# Design review: an antibody Fv against a PadR transcription regulator

The target was a bacterial protein containing the N-terminal domain of the transcription regulator PadR.

Target sequence: MDYKQEPLTPAVFYILLALSIKERHGYDIMKQVEADSHGQVKMGPGTLYGSIKRMLDVGLIVEVDNIKDSRRKFYSLTKKGQKYLSAEIKRYSEVVNLAKNRKLLGVGNLDFGV

Starting Fv, numbered sequentially along each chain: VH: QVQLQESGPGLVKPSETLSLTCTVSGFSIKDDYWHWVRQAPGKGLEWLGVIDGDGDATYNTPFTSRLTISVDTSKNQFSLKLSSVTAADTAVYYCARGDQLDGLHWGQGTLVTVSS VL: EIVLTQSPDFQSVTPKEKVTITCRASQSVSDRLHWYQQKPDQSPKLLIKHIDELESGIPSRFSGSGSGTDFTLTINSLEAEDAATYYCQQNIGFPYTFGQGTKLEIK

Predicted complex (target, then binder):
């Protein structure tokens, strides 16, 4: 079934991306999101766990056990979450292709004063 | 291609320690989760435990007092020691690879018989 | 501990028939449900991961379905080489557990 999907928020996108490699607890997710976004996406605990709760409810992620730490909740990407992440990456790839076709990638900074 | 090969003695006396090694080739042992599973003759599959590349392990509850799983990253191997064995520990022992994003990928298995 | 109960324990089947094996979990395992085939004197082989994702090299006559607690492995035209024991397995939580197995024989 093709799911018609609106663009992901930056928070949801980077959370899915952080979980694409391994299960992570909430604090580790926050650090990975900040690293992957080069500091452009920063989340406090309230924003993170709000996003996690919604992503759990929609089924993009699931709680799993972790070898190192049985006391903290770890989250892992579901098959649905992988599909959403892949769809968003494809959307970004199409935008890059559009920019190439309009010859925007070789001109440096855009001039907004015109 | 990742390959897993179990090795160790095929015969162990009651009350002694069963010791097995799994040699991993084609993949760094640091980068995944490594499992031991066993199967008594004619029976189903029984998960024994898992270890990661850092040496952190979790065991199935009945085995926590008798089972140790360890990793040797310099040899790209992980191992199993099961103490105080009885005839009930006679089984084919499998090593396997798999993290939370995958299923298990199995070695060939090795039969260990516990007998006087 | 999460108990996986397979049905049936044993089935004798005619080639080219459709075969259905079920796996019921004692609690939700989300999509962390996998299927293995074990032929006599061989190690288990991963067939399907995450309910319905066929492993590379597995024939398309194998399929998986289900959600949450109830899962199904289907073989859509049994071949003689499919005579084996089939296991479901969960990896949502420790200890990882297997179903008791379903043995398929060819009539």
């Amino acid at each position: 079934m093709d799911y018609k999907q609106e663009p992901l928020t930056p928070a949801v996108f980077y959370i899915l991306l952080a979980l694409s490699i391994k299960e992570r607890h909430g604090y580790d997710i926050m650090k990975q999101v900040e690293a992957d976004s080069h500091g452009q996406v920063k989340m406090g605990p309230g924003t993170l766990y709000g996003s996690i709760k919604r992503m759990l409810d929609v089924g993009l992620i699931v709680e799993v056990d972790n070898i190192k730490d049985s006391r903290r909740k770890f989250y892992s990407l579901t098959k649905k979450g992988q599909k959403y992440l892949s769809a968003e990456i494809k959307r970004y790839s199409e935008v890059v292709n559009l920019a190439k076709n309009r010859k925007l990638l070789g001109v440096g900074n855009l001039d907004f004063g015109v | 291609q990742v390959q897993l090969q179990e090795s160790g003695p095929g015969l162990v006396k009651p009350s002694e320690t069963l010791s097995l090694t799994c040699t991993v080739s084609g993949f760094s042992i640091k980068d995944d989760y490594w499992h031991w599973v066993r199967q008594a003759p004619g029976k189903g599959l029984e998960w024994l435990g898992v270890i990661d590349g850092d040496g952190d392990a979790t065991y199935n509850t009945p085995f926590t007092s008798r089972l140790t799983i360890s990793v040797d990253t310099s040899k790209n191997q992980f191992s199993l020691k099961l103490s105080s064995v009885t005839a009930a520990d006679t089984a084919v022992y499998y090593c396997a690879r798999g993290d939370q994003l995958d299923g298990l990928h199995w070695g060939q298995g090795t039969l260990v018989t516990v007998s006087s | 501990e999460i108990v996986l109960t397979q049905s049936p324990d044993f089935q004798s089947v005619t080639p080219k028939e459709k075969v259905t094996i079920t796996c019921r979990a004692s609690q939700s395992v989300s999509d962390r449900l996998h299927w293995y085939q074990q032929k006599p004197d061989q190690s288990p082989k991963l067939l399907i991961k995450h309910i319905d994702e066929l492993e590379s090299g597995i024939p398309s006559r194998f399929s998986g379905s289900g959600s949450g607690t109830d899962f199904t492995l289907t073989i859509n035209s049994l071949e003689a080489e499919d005579a084996a024991t089939y296991y479901c397995q969960q990896n949502i939580g420790f200890p990882y557990t297997f179903g008791q197995g379903t043995k398929l024989e060819i009539k």

All structures and binding outcomes described here were computed, not measured.

## Step 1: Heavy-chain L101K

Heavy-chain L101K, in CDR-H3, improved predicted binding over the starting design and was kept. The leucine had rested against target I21, whereas the lysine only grazed target S76 and L77. Elsewhere, light-chain I92 gained packing against target V62, while heavy-chain Y33 and Q100 lost theirs against target E23, as did heavy-chain V50 against target I67. Lysine may have suited a partly exposed position better than leucine, but its own contacts did not explain the gain.

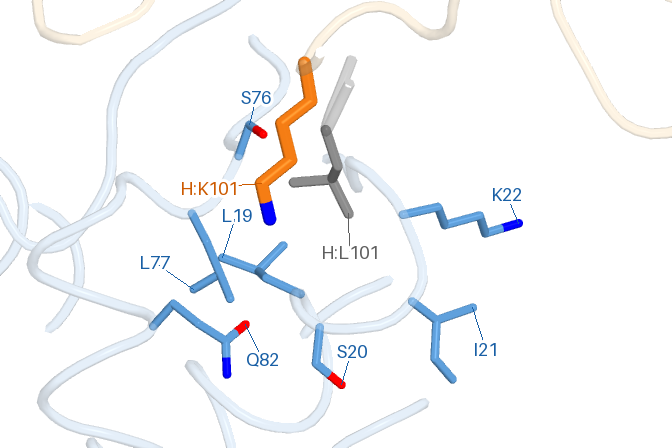
Heavy-chain L101K near target I21, S76 and L77, with the old side chain gray, the new one orange and target residues blue. The close-ups each come from a single predicted structure, whose polar contacts are dashed; the text follows the consensus of the predictions, so the two can differ.

## Step 2: Light-chain D31T

With light-chain D31T, in CDR-L1, predicted binding was greatly reduced from the best design so far, and the edit was dropped. The aspartate had lain against target T78 and hydrogen-bonded to the backbone of target K79. The threonine variant could not be modelled reliably in the complex. A neutral, branched side chain was probably a poor substitute for a carboxylate accepting a hydrogen bond from that backbone.

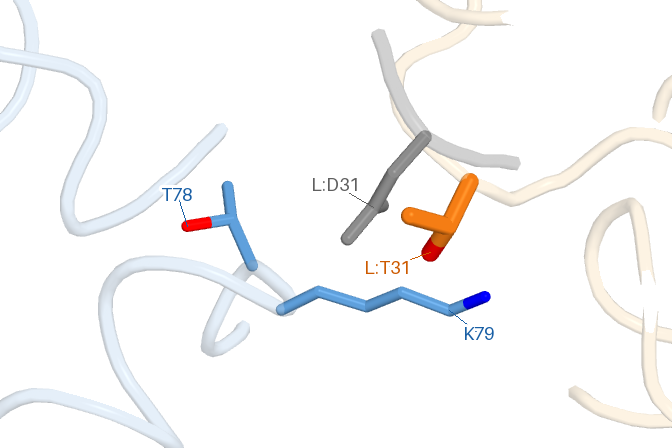
Light-chain D31T beside target T78 and K79.

## Step 3: Heavy-chain D54Q

Heavy-chain D54Q, in CDR-H2, left predicted binding essentially unchanged and was not adopted. A salt bridge to target K68 gave way to a glancing contact, and heavy-chain V50 regained its packing against target I67. The bridge appeared dispensable, perhaps because heavy-chain D52 and D56 still offered negative charge to the same lysine.

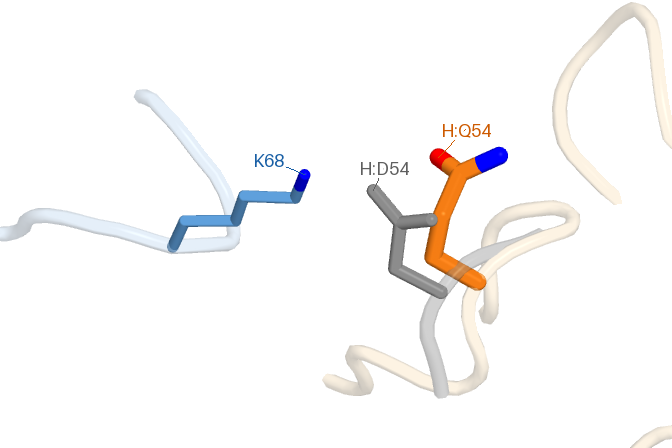
Heavy-chain D54Q beside target K68.

## Step 4: Light-chain F94L

Predicted binding was reduced by light-chain F94L, in CDR-L3, so phenylalanine stayed. Both residues packed against target D65 and I67 and hydrogen-bonded to that aspartate through their own backbone. Heavy-chain D56 lost its salt bridge to target K68, although heavy-chain V50, D52 and T58 gained contacts along the same target loop. The smaller leucine may have covered the loop less fully than the aromatic ring.

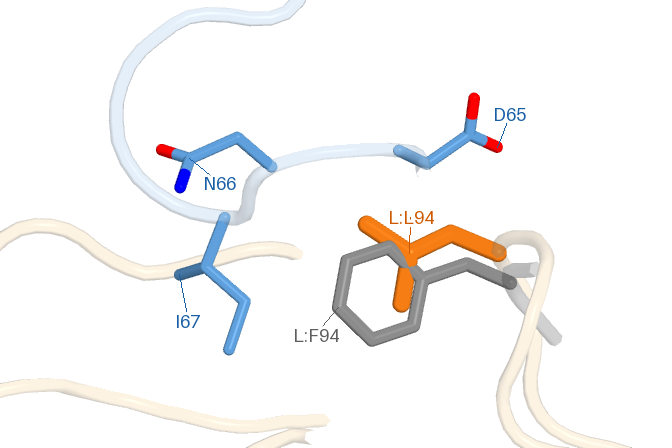
Light-chain F94L with target D65, N66 and I67.

## Step 5: Heavy-chain Q100Y

The CDR-H3 edit, heavy-chain Q100Y, reduced predicted binding and was discarded. Glutamine had only brushed target E23 and D65 through I67. Tyrosine hydrogen-bonded to the backbone of target S20 and settled against target I21, K22 and E23, while further contacts appeared along target D65 through I67. These added contacts did not account for the decline.

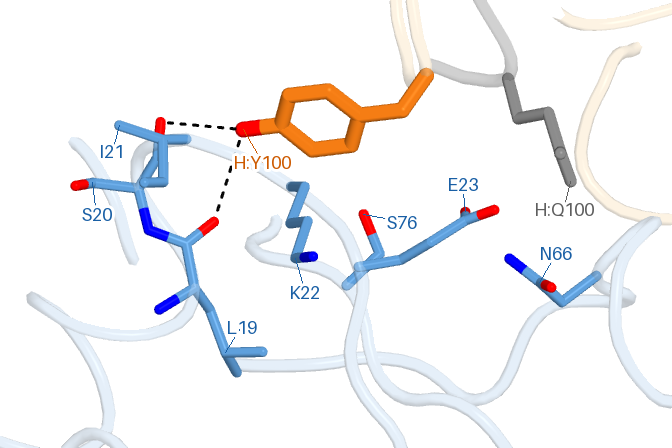
Heavy-chain Q100Y with target S20, I21, K22 and E23.

## Step 6: Light-chain R32G

Light-chain R32G, in CDR-L1, sharply reduced predicted binding and was not kept. Arginine had hydrogen-bonded to target S76 and to the backbone of target L77, both in a strand. Glycine had no side chain to make those bonds, and the variant's placement on the target was uncertain. Extra flexibility in the antibody loop may have added to the cost.

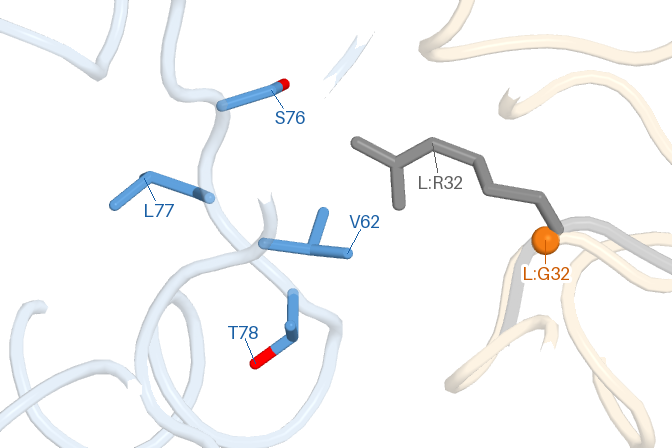
Light-chain R32G near target V62, S76, L77 and T78.

## Step 7: Heavy-chain K101M

After heavy-chain K101M, predicted binding was reduced, and the lysine was retained. Faint contact with target S76 and L77 became similarly faint contact with target S76 and Q82, and heavy-chain V50 picked up packing against target I67. Methionine offered similar length without the charge, suggesting that the position favored a charged or polar tip.

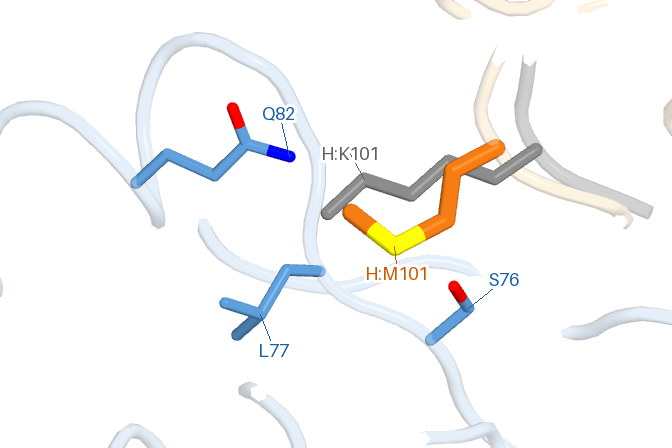
Heavy-chain K101M near target S76, L77 and Q82.

## Step 8: Light-chain F94K

Light-chain F94K reduced predicted binding relative to the best design so far and was set aside. The residue's backbone still hydrogen-bonded to target D65, but the packing against target D65 and I67 disappeared. A flexible, charged side chain was probably a poor partner for the hydrophobic isoleucine, and it formed no salt bridge with the nearby aspartate in return.

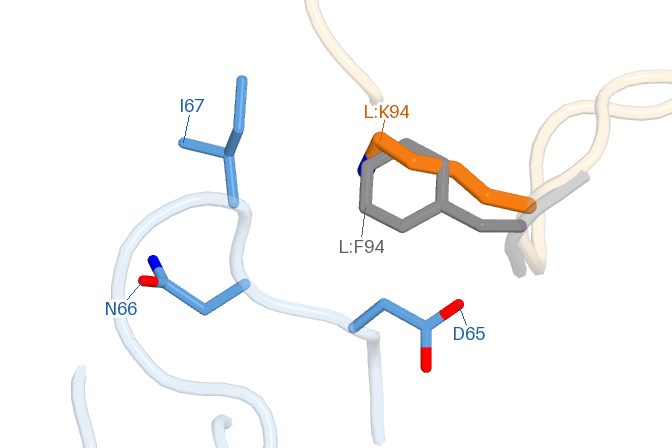
Light-chain F94K with target D65, N66 and I67.

## Step 9: Light-chain R32S

Predicted binding was greatly reduced with light-chain R32S, so arginine remained. No dependable bound structure emerged to show what replaced the hydrogen bonds to target S76 and L77. Serine offered a hydroxyl but was presumably too short to reach them. Together with the glycine result, this pointed to a need for arginine's length and hydrogen-bonding head, beyond any effect on loop flexibility.

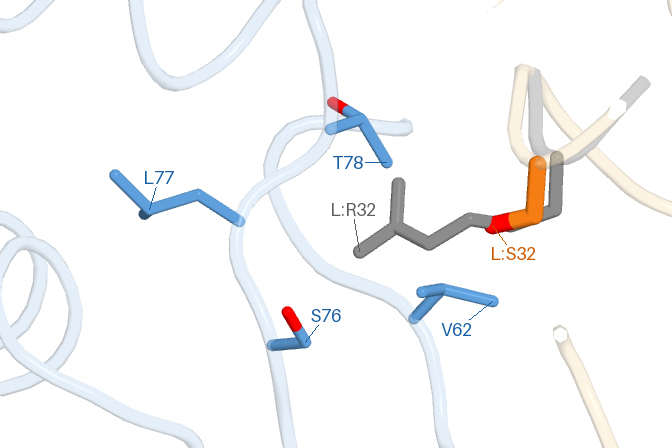
Light-chain R32S near target V62, S76, L77 and T78.

## Step 10: Light-chain H50M

Light-chain H50M, in CDR-L2, improved predicted binding and joined heavy-chain L101K in the best design so far. Histidine had hydrogen-bonded through its backbone to target K79, whereas methionine packed against that lysine. Light-chain E53 also shifted from packing against target K79 to forming a salt bridge with it. The arrangement plausibly suited both parts of the lysine, with a nonpolar neighbor for its hydrocarbon stem and an acid for its charged tip.

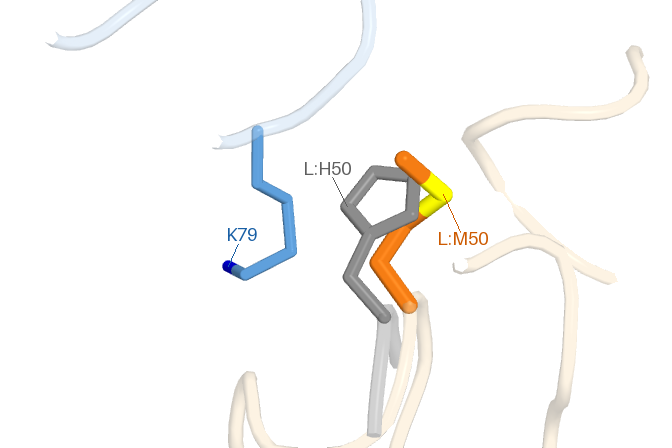
Light-chain H50M beside target K79.

## Step 11: Light-chain D31E

With light-chain D31E, predicted binding was reduced, and the edit was dropped. Like aspartate, glutamate lay against target T78 and K79 and hydrogen-bonded to the latter's backbone. However, neighboring light-chain R32 lost its hydrogen bond to the backbone of target L77. Since the charge was conserved, the extra methylene probably disturbed the fit of CDR-L1.

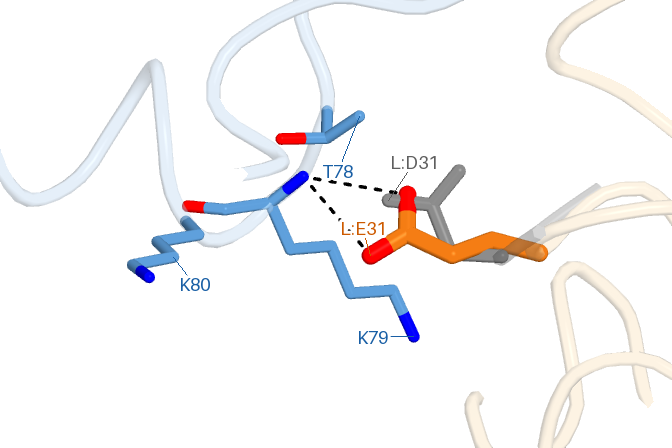
Light-chain D31E with target T78, K79 and K80.

## Step 12: Light-chain F94R

Light-chain F94R reduced predicted binding and was not carried forward. Arginine preserved the hydrogen bond from its backbone to target D65 and the packing against target D65 and I67. It lacked the contact with target N66 that phenylalanine made in the best design so far. Taken with leucine and lysine, this suggested that the target loop preferred a broad, uncharged ring.

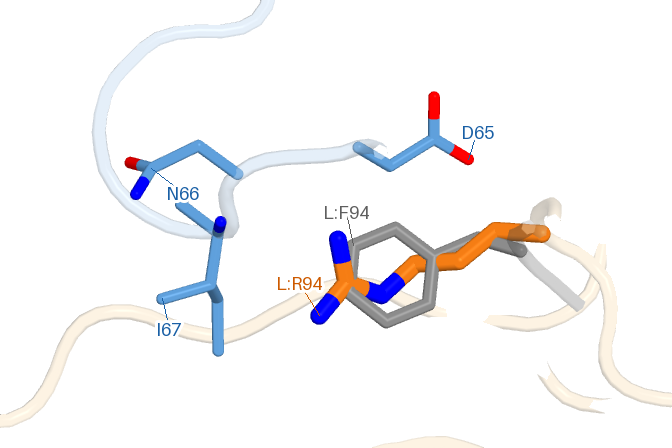
Light-chain F94R with target D65, N66 and I67.

## Step 13: Light-chain G93R

Predicted binding improved with light-chain G93R, in CDR-L3, which was kept alongside heavy-chain L101K and light-chain H50M. Glycine had scarcely reached target D65. Arginine hydrogen-bonded to the backbone of target E63, in a strand, with no contacts lost elsewhere. Its long side chain likely helped by reaching a backbone carbonyl without unsettling its neighbors.

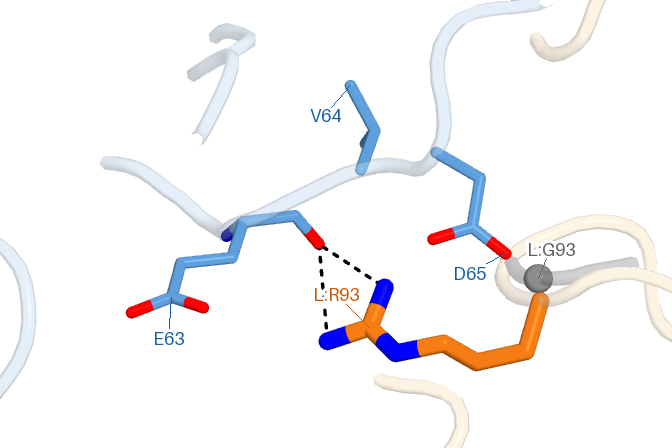
Light-chain G93R near target E63, V64 and D65.

## Step 14: Light-chain D31E

Light-chain D31E, now made in the presence of light-chain R93, greatly reduced predicted binding and was discarded. Glutamate again reproduced aspartate's contacts with target T78 and K79. Light-chain M50 traded its packing against target K79 for a hydrogen bond from its own backbone, and light-chain I92 lost its packing against target V62. New packing by heavy-chain Y33 on target I67 and light-chain E53 on target K79 evidently did not compensate. As before, the longer acid seemed to disturb the surrounding interface.

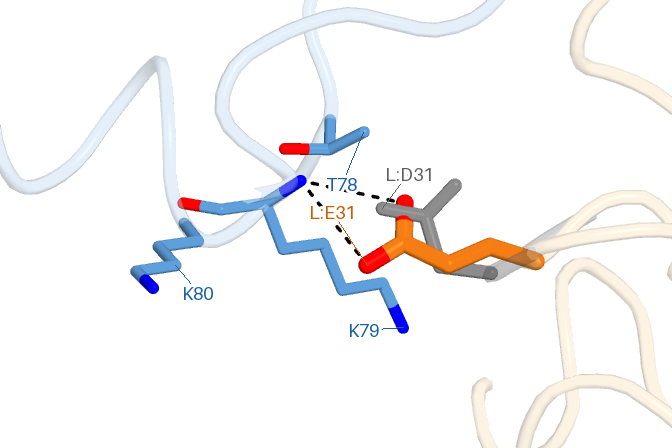
Light-chain D31E beside target T78, K79 and K80.

## Step 15: Heavy-chain K101V

Heavy-chain K101V reduced predicted binding, leaving lysine in place. Where lysine had skimmed target S76 and L77, valine made no consistent contact. Light-chain I92 gained a backbone-to-backbone hydrogen bond with target D65 but lost the packing against target V62 that had arrived with L101K. Leucine, methionine and valine all trailed lysine, consistent with a position ill suited to hydrophobic side chains.

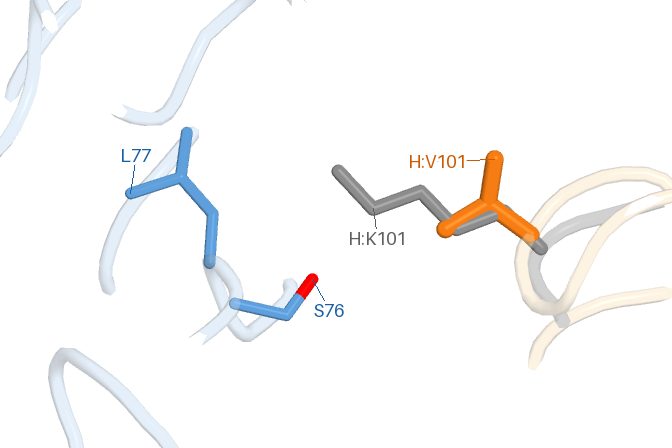
Heavy-chain K101V near target S76 and L77.

## The best design and what the predictions favored

The best design carried heavy-chain L101K with light-chain H50M and G93R. Its predicted binding was greatly improved over the start, and its interface was modelled with confidence.

Final sequence: VH: QVQLQESGPGLVKPSETLSLTCTVSGFSIKDDYWHWVRQAPGKGLEWLGVIDGDGDATYNTPFTSRLTISVDTSKNQFSLKLSSVTAADTAVYYCARGDQKDGLHWGQGTLVTVSS VL: EIVLTQSPDFQSVTPKEKVTITCRASQSVSDRLHWYQQKPDQSPKLLIKMIDELESGIPSRFSGSGSGTDFTLTINSLEAEDAATYYCQQNIRFPYTFGQGTKLEIK

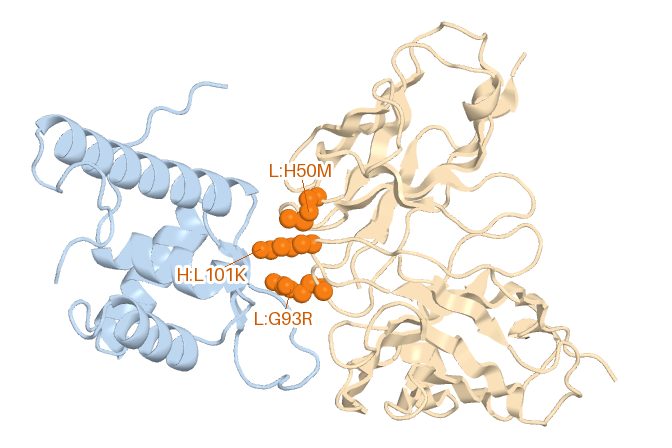
The whole final complex, with the target pale blue, the binder pale orange and the side chains changed from the start as orange spheres.

The predictions depended most clearly on CDR-L1 meeting target S76 through K79. They favored a short acid at light-chain 31 and arginine at light-chain 32, each hydrogen-bonding to the target's backbone. Around target K79, they favored nonpolar packing from light-chain M50, accompanied by salt bridges from light-chain D52 and E53.

Along target V62 through I67, the preferred side chains were a long hydrogen-bond donor at light-chain 93 and an aromatic ring at light-chain 94. Target K68 was met by heavy-chain D52, D54 and D56, of which D54 tolerated glutamine. Heavy-chain 101 fared best as lysine despite making little contact.

The predictions argued against shrinking light-chain R32, lengthening light-chain D31 or exchanging it for threonine, and replacing light-chain F94 with an aliphatic or basic residue. They also disfavored hydrophobic residues at heavy-chain 101 and tyrosine at heavy-chain 100, even though that tyrosine added contacts.